# Mutations in a minibinder against a putative pre-16S rRNA nuclease

The binder covers a largely helical surface of a putative pre-16S rRNA nuclease from Bacteroidota, where hydrophobic side chains lie among charged and polar ones. All structures here are computed, and each sequence change is judged from a prediction of the interface, not from measurement.

Target: MGRVLAIDYGQKRVGIAVSDLLHISANGLTTLSVNEVFPFLEKYLVQENVESIVVGFPRQMNGKESESMKYIRPFVTKLSLKFPQIELIYEDERFTSVLAHKTMLEGGLKKKDRQNKALVDKISATIILQSYLESVRYKNNRNT

Starting binder: MSEAEARAIIERAEREFARIDEYDEAERLLVAVLKANPDFTEDNIINLFLAFHRWYKAWEARQ

This is the structural model for those sequences.
């Protein structure tokens, strides 16, 4: 069994989370600039056993496609071409990114704005991944 | 704050989420827990959000 990676791909910043080998828990890994994503993946996928990548597909709360899809689609296309051996999984994230920003700002995080943005990106990626892992576990537990 | 203390706070928050039927009330609880625990680490904050997200998925399914 290989790890599952999750990517919350933004215009400027990209949040990344990774699972354990047993697919139980999601953990925040890093926040990257968009320029750093493919160099990171080329290295990480050699060093670690990754079986699949979950990509968040953001939607507005009304269900409409987010404007961010204009840059997410080219990213996903490049990802599929560059790593054809890796299964790509798409997860609806309309809830996670918007809520994480609002709640953290209202929670009064005491750190610098730059660190807060990176934390929000990691939280978003982690929630995407954990939601995916729990959906798979639910399907597998239908026999109990 | 120890990991055990933070885990206990988050577990209690999750039990409180389970008693809530309204989205806005659950969101207010999430914010209140964050405000009450300024010493939460990044992992603590993530785990709290995951607890809220489990509530949210259950709430969404009932709509």
């Amino acid at each position: 069994m290989g790890r599952v990676l999750a990517i919350d791909y933004g215009q400027k910043r990209v949040g990344i989370a990774v699972s354990d080998l047993l697919h139980i828990s999601a953990n925040g890994l890093t926040t990257l600039s968009v320029n750093e994503v493919f160099p990171f993946l080329e290295k990480y996928l050699v060093q670690e056993n990754v079986e699949s990548i979950v990509v968040g597909f953001p939607r507005q709360m009304n269900g409409k496609e987010s404007e961010s899809m204009k840059y997410i689609r080219p990213f996903v296309t490049k990802l599929s071409l560059k790593f054809p051996q890796i299964e790509l999984i798409y997860e609806d994230e309309r809830f996670t990114s918007v809520l994480a920003h609002k709640t953290m700002l209202e929670g009064g995080l005491k750190k610098k704005d730059r660190q807060n943005k990176a934390l929000v990106d990691k939280i978003s990626a982690t929630i995407i991944l954990q939601s995916y892992l729990e959906s798979v576990r639910y399907k597998n537990n239908r026999n109990t | 704050m120890s990991e055990a203390e933070a885990r206990a706070i988050i577990e209690r928050a999750e039990r409180e989420f389970a008693r809530i039927d309204e989205y806005d009330e659950a969101e207010r609880l999430l914010v209140a827990v964050l405000k009450a625990n300024p010493d939460f680490t990044e992992d603590n904050i993530i785990n709290l959000f995951l607890a809220f997200h489990r509530w949210y998925k259950a709430w969404e399914a009932r709509q």

The 63-residue binder meets this surface with its second and third helices. Residues numbered above 63 are the target's, and lower numbers are the binder's unless stated otherwise. Each round mutates the current lead, initially the starting binder.

## Round 1: Y23F/P38A/I46L

Y23 grazes L99, loop residue P38 has no steady contact, and I46 rests on I123 and T126. With these mutations, the target is predicted to find the binder an essentially unchanged partner, so the lead stays. L46 keeps both neighbours, while F23 reaches V98 and A38 reaches K110. The pose shifts and L30, V31 and L34 leave T103, perhaps cancelling any gain.

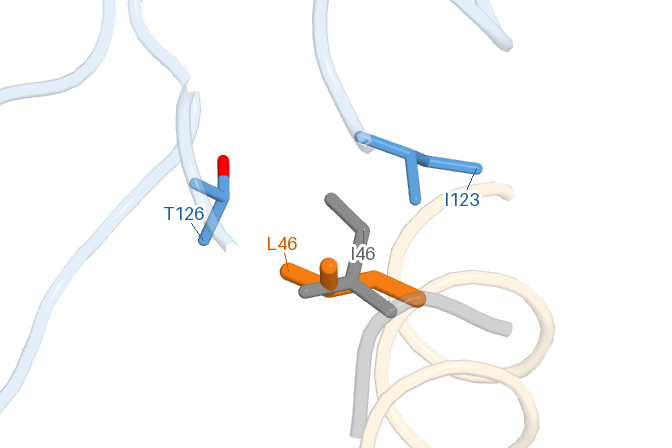
I46L beside target I123 and T126, with the old side chain gray, the new one orange and target residues blue. Only one of the repeated predictions is pictured each time, with dashes for its possible hydrogen bonds; a bond that most other predictions lack is treated as absent in the text.

## Round 2: L50K/F52Y

In helix 3, L50 lies against I127 and Q130, and F52 against F95 and L99. This pair greatly improves predicted affinity and becomes the current lead. K50 packs along T126 and Q130 and hydrogen-bonds to the backbone of target A26, with a further backbone hydrogen bond to Q130. Y52 retains L99, and elsewhere K35 bonds to G107 and E42 to K111. Lysine's long stem and polar tip plausibly suit this partly polar site, though neither mutation is tested alone.

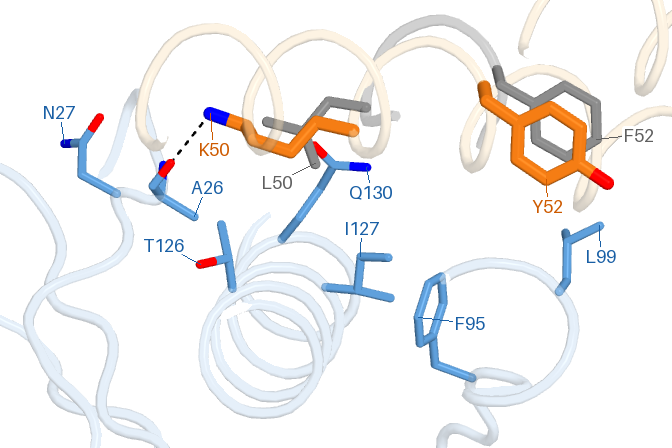
L50K/F52Y with target A26, L99, T126 and Q130.

## Round 3: K35H/F49L/R54Y

K35 makes a backbone hydrogen bond with G107, F49 sits among F95, A100, M104 and I123, and R54 hydrogen-bonds to Q130. When the three mutations enter the lead, predicted binding is greatly weakened. No reliable pose emerges, but leucine may underfill the hydrophobic site at position 49.

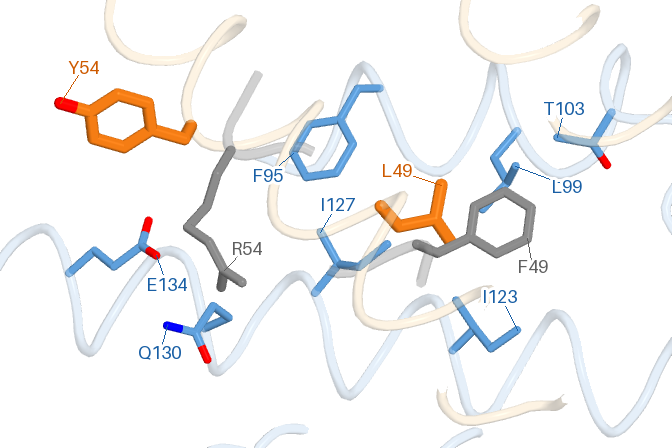
F49L/R54Y with target F95, I123, Q130 and E134.

## Round 4: E27N/F49Y/R54Q

E27 in helix 2 touches L99 and forms a salt bridge with K102, while F49 holds its hydrophobic site and R54 bonds to Q130. If these mutations are made, the target is expected to find a far looser partner. The binder docks differently, and none of the new residues makes steady contact. Burying tyrosine's hydroxyl may be costly, although two charges also disappear.

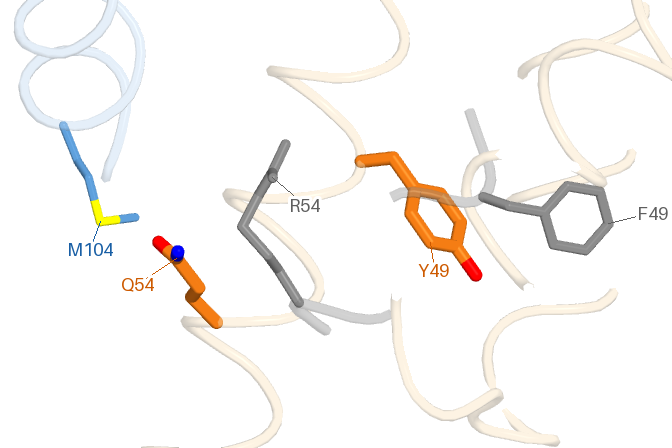
F49Y/R54Q near target M104, with the two binders superposed.

## Round 5: E27R/K50M

E27 pairs with K102, and K50 bonds to target A26 and Q130. The double mutation sharply weakens modelled affinity. R27 finds a salt bridge with E106 instead, and M50 still packs on T126 and Q130 but makes neither hydrogen bond. Methionine's lack of a polar tip may matter, as may the charge reversal at position 27.

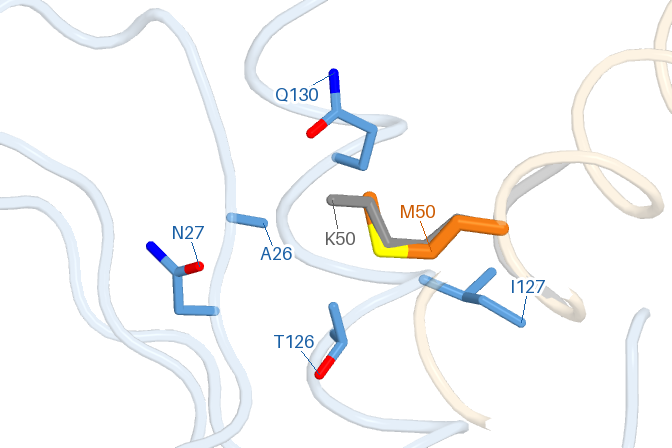
K50M with target A26, T126 and Q130.

## Round 6: L30D/F49Q/Y52Q

L30 covers T103, F49 contacts the cluster around A100, and Y52 leans on L99. Once all three are replaced, computed binding is far weaker. The model cannot place the binder with confidence, probably because polar groups replace much of its hydrophobic face.

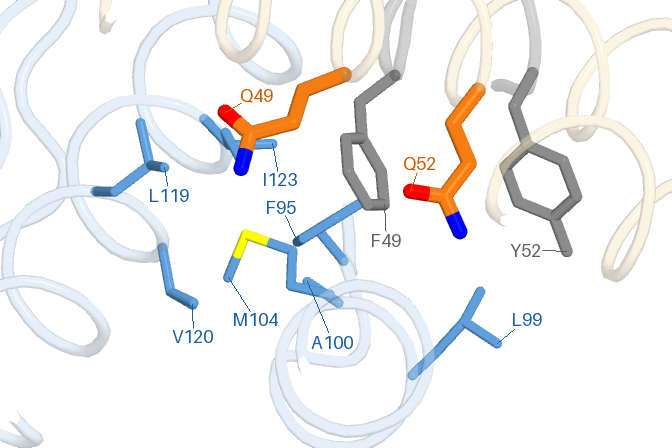
F49Q/Y52Q with target F95, L99, M104 and I123.

## Round 7: E27T/D43P/Y52L

E27 and Y52 both touch L99, whereas D43 in helix 3 has no steady partner. So mutated, the binder is predicted to be a much looser partner. T27 only brushes M104 and L105, L52 moves to F95, P43 makes no lasting contact, and helix 2 loses several contacts. Uncovering L99 could contribute, as could proline's effect on the helix.

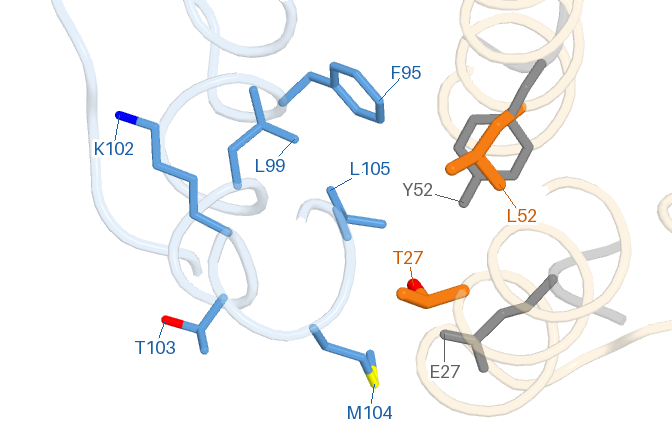
E27T/Y52L with target F95, L99, K102 and M104.

## Round 8: M1P/Y23K/E42D

M1 has no steady contact, Y23 skims L99, and E42 packs on L119 while pairing with K111 and K122. This set improves predicted affinity and is carried forward. The shorter D42 keeps K111 and L119 but drops K122, and neither P1 nor K23 engages the target. L34 gains L109, while E27 loses its bridge to K102. These contacts do not explain the gain, but suggest that both lost salt bridges are dispensable.

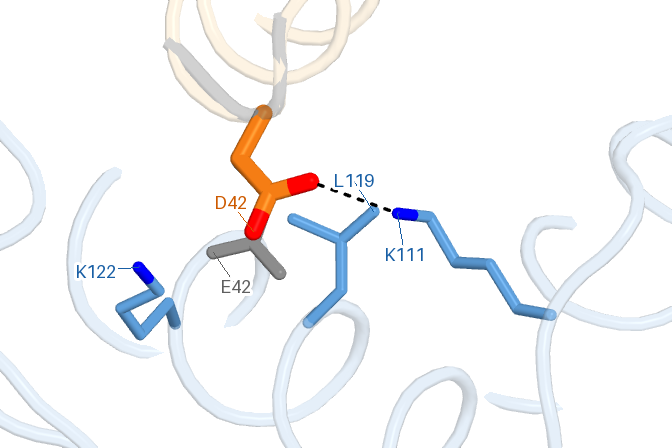
E42D with target K111, L119 and K122.

## Round 9: L34H/D42Q/I46S

L34 packs against T103, M104 and L109, D42 pairs with K111, and I46 meets L119, K122 and T126. When these mutations are introduced, predicted binding falls steeply. No dependable pose is found, plausibly because two hydrophobic side chains and a salt bridge go at once.

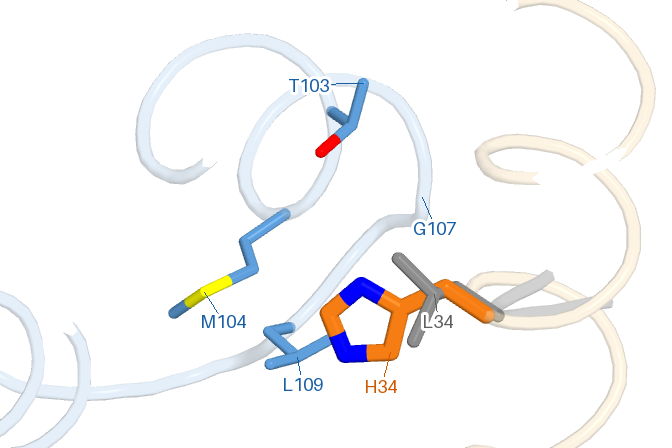
L34H with target T103, M104 and L109.

## Round 10: L30V/R54W

L30 rests on T103, and R54 now bonds to Q130 and forms a salt bridge with E134. If both mutations are made, the target is expected to find a looser partner. V30 still reaches T103, although L34 no longer does. W54 lies against E134 without either polar interaction, suggesting that bulk is a poor substitute for arginine's charge.

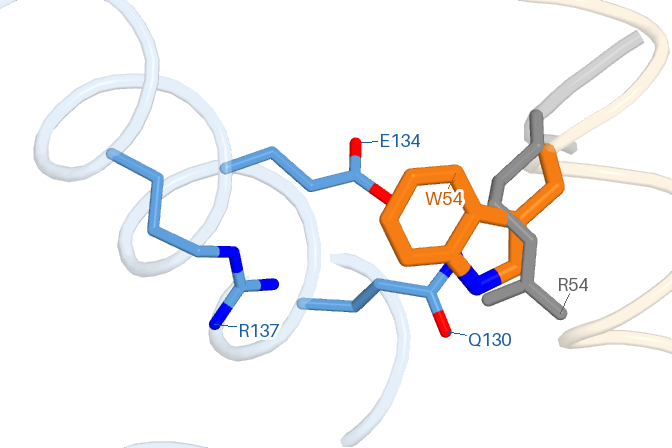
R54W with target Q130, E134 and R137.

## Round 11: I45Y/K50H/Y52A

I45 touches L109 and L119, K50 bonds to target A26 and Q130, and Y52 covers L99. The combination greatly weakens computed affinity. Y45 contacts M104, L119 and I123, but H50 scarcely reaches Q130 and A52 has no steady contact. The extra packing apparently cannot repay the losses at positions 50 and 52.

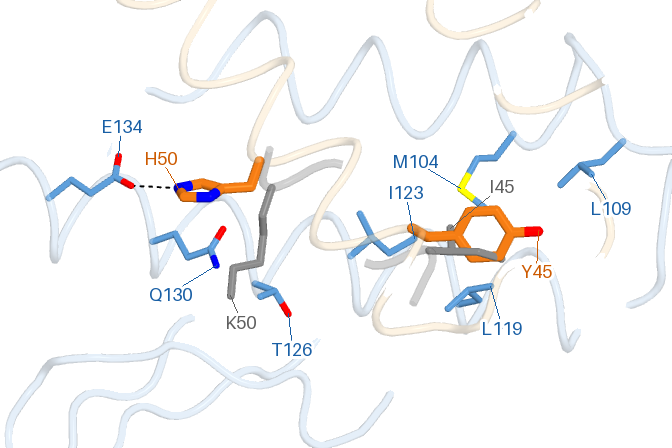
I45Y/K50H with target M104, L119, I123 and Q130.

## Round 12: E22D/A26G/A32S

Binder residues E22, in a loop, and A26 and A32, in helix 2, make no steady target contact. When the lead takes these mutations, predicted binding improves, and the variant becomes the current lead. The new residues also stay clear of the target, and L34 and I45 lose L109. The contacts offer no explanation, though an indirect effect on the binder's shape is possible.

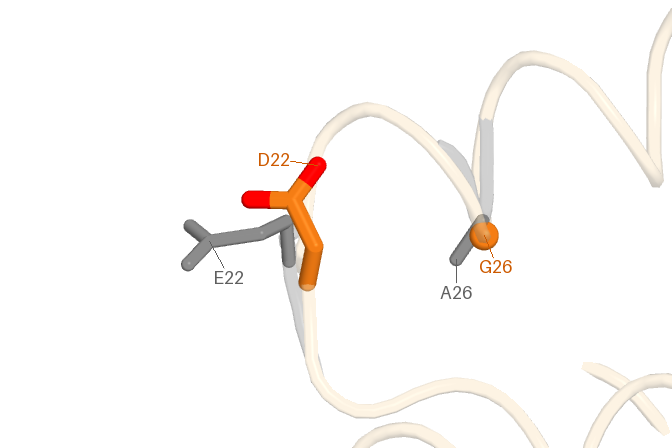
E22D/A26G in the binder, with no target residue close enough to draw.

## Round 13: V31R/F49Y/K57P

V31 packs on T103 and E106, F49 occupies its hydrophobic site, and K57 grazes E93. With these mutations, the target is predicted to find a far looser partner. The pose shifts, leaving Y49 on L105 and I123, R31 just brushing M104 and G108, and P57 without steady contact. Tyrosine again seems ill suited to position 49, but the large arginine or the helical proline could be responsible.

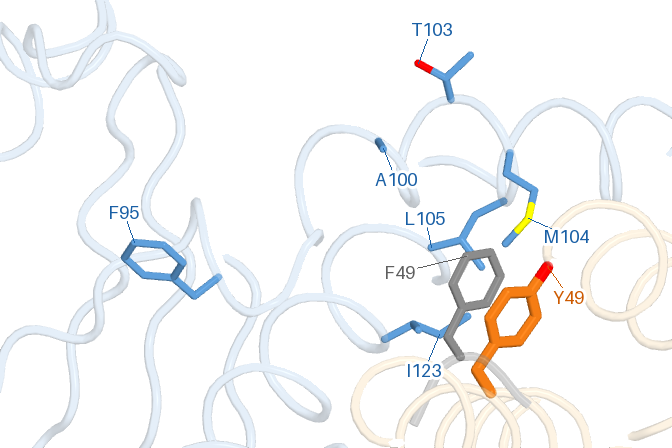
F49Y with target F95, A100, L105 and I123.

## Round 14: L30E/L34F/F49M

L30 and L34 share T103, while L34 and F49 share M104. These mutations markedly weaken modelled affinity. E30 hydrogen-bonds to T103, F34 meets T103 and G107, and M49 meets A100, T103 and I123. None packs on M104 or F95, and E27 and Y52 leave L99, so lost hydrophobic cover probably outweighs the new bond.

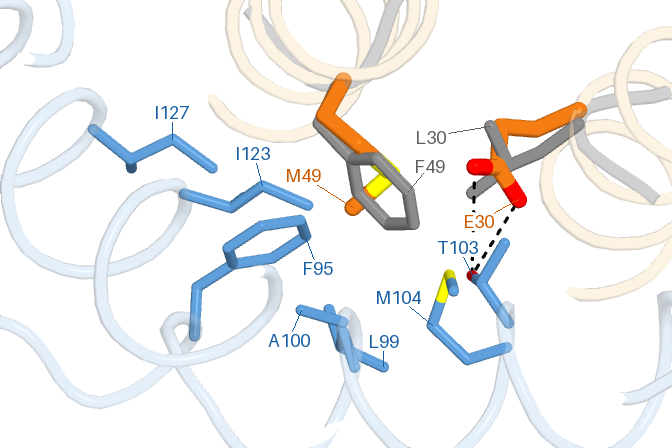
L30E/F49M with target F95, T103, M104 and I123.

## Round 15: I45M/H53W

I45 touches L119, and H53 hydrogen-bonds to E93 while packing on F95 and I127. When both are mutated, predicted binding is weakened. M45 adds M104 and L109, and W53 meets T96, L99 and I127 and bonds to S131. However, the E93 bond goes and positions 49 and 53 both lose F95, suggesting that the larger side chains disturb the fit.

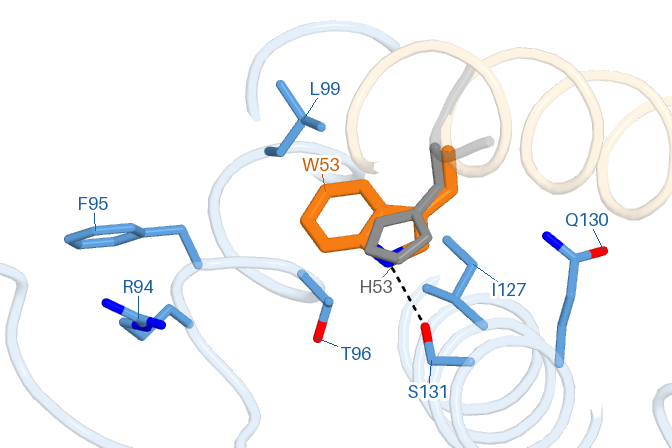
H53W with target F95, T96, I127 and S131.

## Round 16: E27K/I46Y/R54Q

E27 touches L99, I46 sits between L119, K122 and T126, and R54 engages Q130 and E134. If these mutations are made, the target is expected to find a much looser partner. The pose is too uncertain to interpret, though tyrosine may crowd its site and glutamine cannot form the E134 salt bridge.

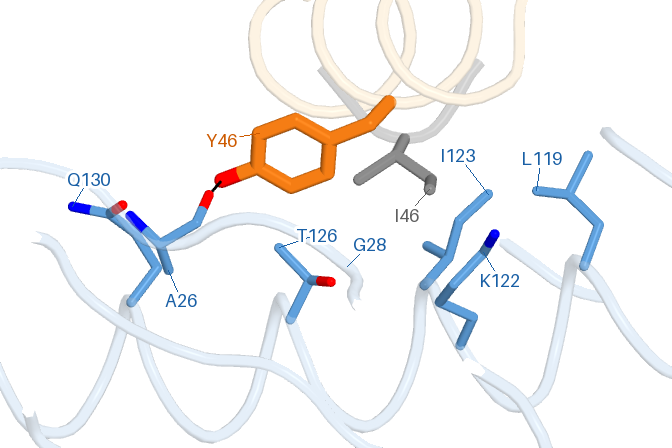
I46Y with target L119, K122, I123 and T126.

## Round 17: D42E/F49H/K50Q

D42 pairs with K111, F49 packs into the hydrophobic cluster, and K50 reaches the backbone of target A26. This set severely weakens predicted affinity. No trustworthy pose results. Since earlier leads tolerate E42, the changes at positions 49 and 50 are the likelier causes.

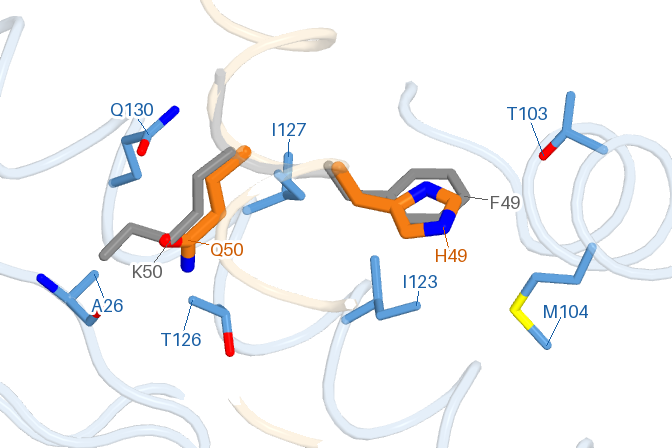
F49H/K50Q with target A26, M104, I123 and Q130.

## Round 18: K35L/Y52R

K35 lies against G107 and bonds to it backbone to backbone, and Y52 covers L99. When this pair is introduced, computed binding is greatly weakened. The pose shifts, taking L35 to Q130 and R52 to L119. Leucine could make the same backbone bond, so placing a charge beside L99 may be the greater problem.

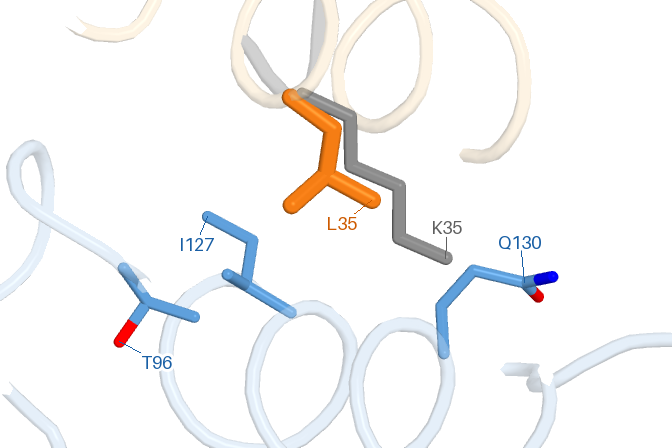
K35L with target T96, I127 and Q130, with the two binders superposed.

## Round 19: P1M/K50L/Y52F

P1 has no steady contact, K50 bonds to target A26 and Q130, and Y52 rests on L99. If all three revert to their starting residues, the target is predicted to find a looser partner. M1 remains free, F52 keeps L99, and L50 packs on T126, I127 and Q130 without hydrogen bonds. R54 also loses its E134 salt bridge. This supports a role for K50's polar contacts without isolating it.

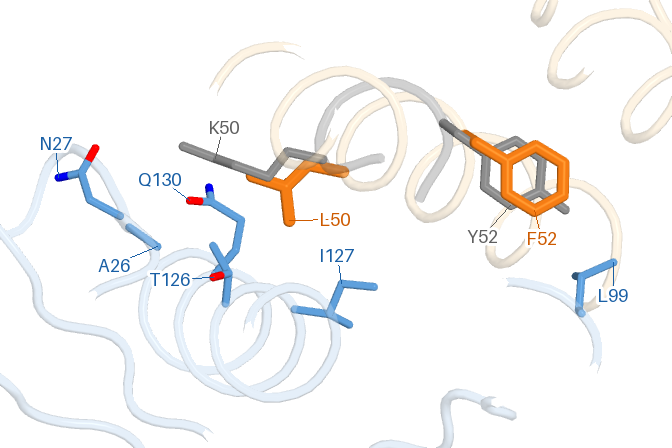
K50L/Y52F with target A26, L99, T126 and Q130.

## What the predictions favor

The best design comes from round 12 and carries M1P/E22D/Y23K/A26G/A32S/E42D/L50K/F52Y. Its interface is modelled with confidence, and its predicted binding is far better than that of the starting binder.

Final binder: PSEAEARAIIERAEREFARIDDKDEGERLLVSVLKANPDFTDDNIINLFKAYHRWYKAWEARQ

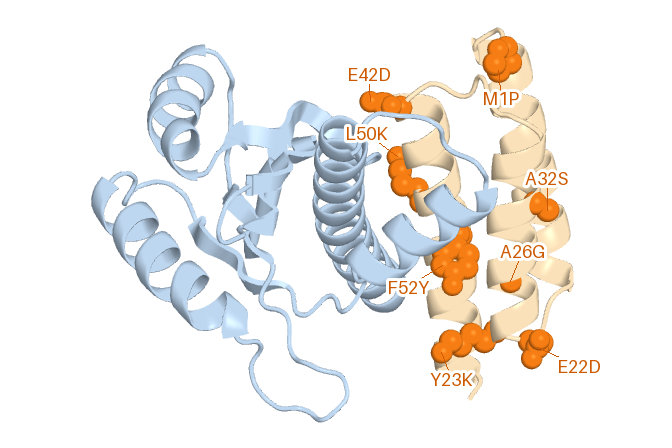
The final complex, with the target pale blue, the binder pale orange and the mutated side chains as orange spheres.

The predictions favor a hydrophobic centre, with F49 against F95, A100, M104 and I123. Around it, aliphatic residues at positions 30, 31 and 34 cover T103, isoleucines at 45 and 46 meet L119, and an aromatic ring at 52 covers L99.

At the edges, they favor well-placed polar groups: an acid at 42 for K111, lysine at 50 for target A26 and Q130, histidine at 53 for E93, and arginine at 54 for Q130 and E134. The backbone at position 35 bonds to G107.

They disfavor replacing F49 or K50, putting polar residues on the hydrophobic face, and adding bulk at the cost of hydrogen bonds or salt bridges. Because every round combines mutations, each of these preferences remains an inference.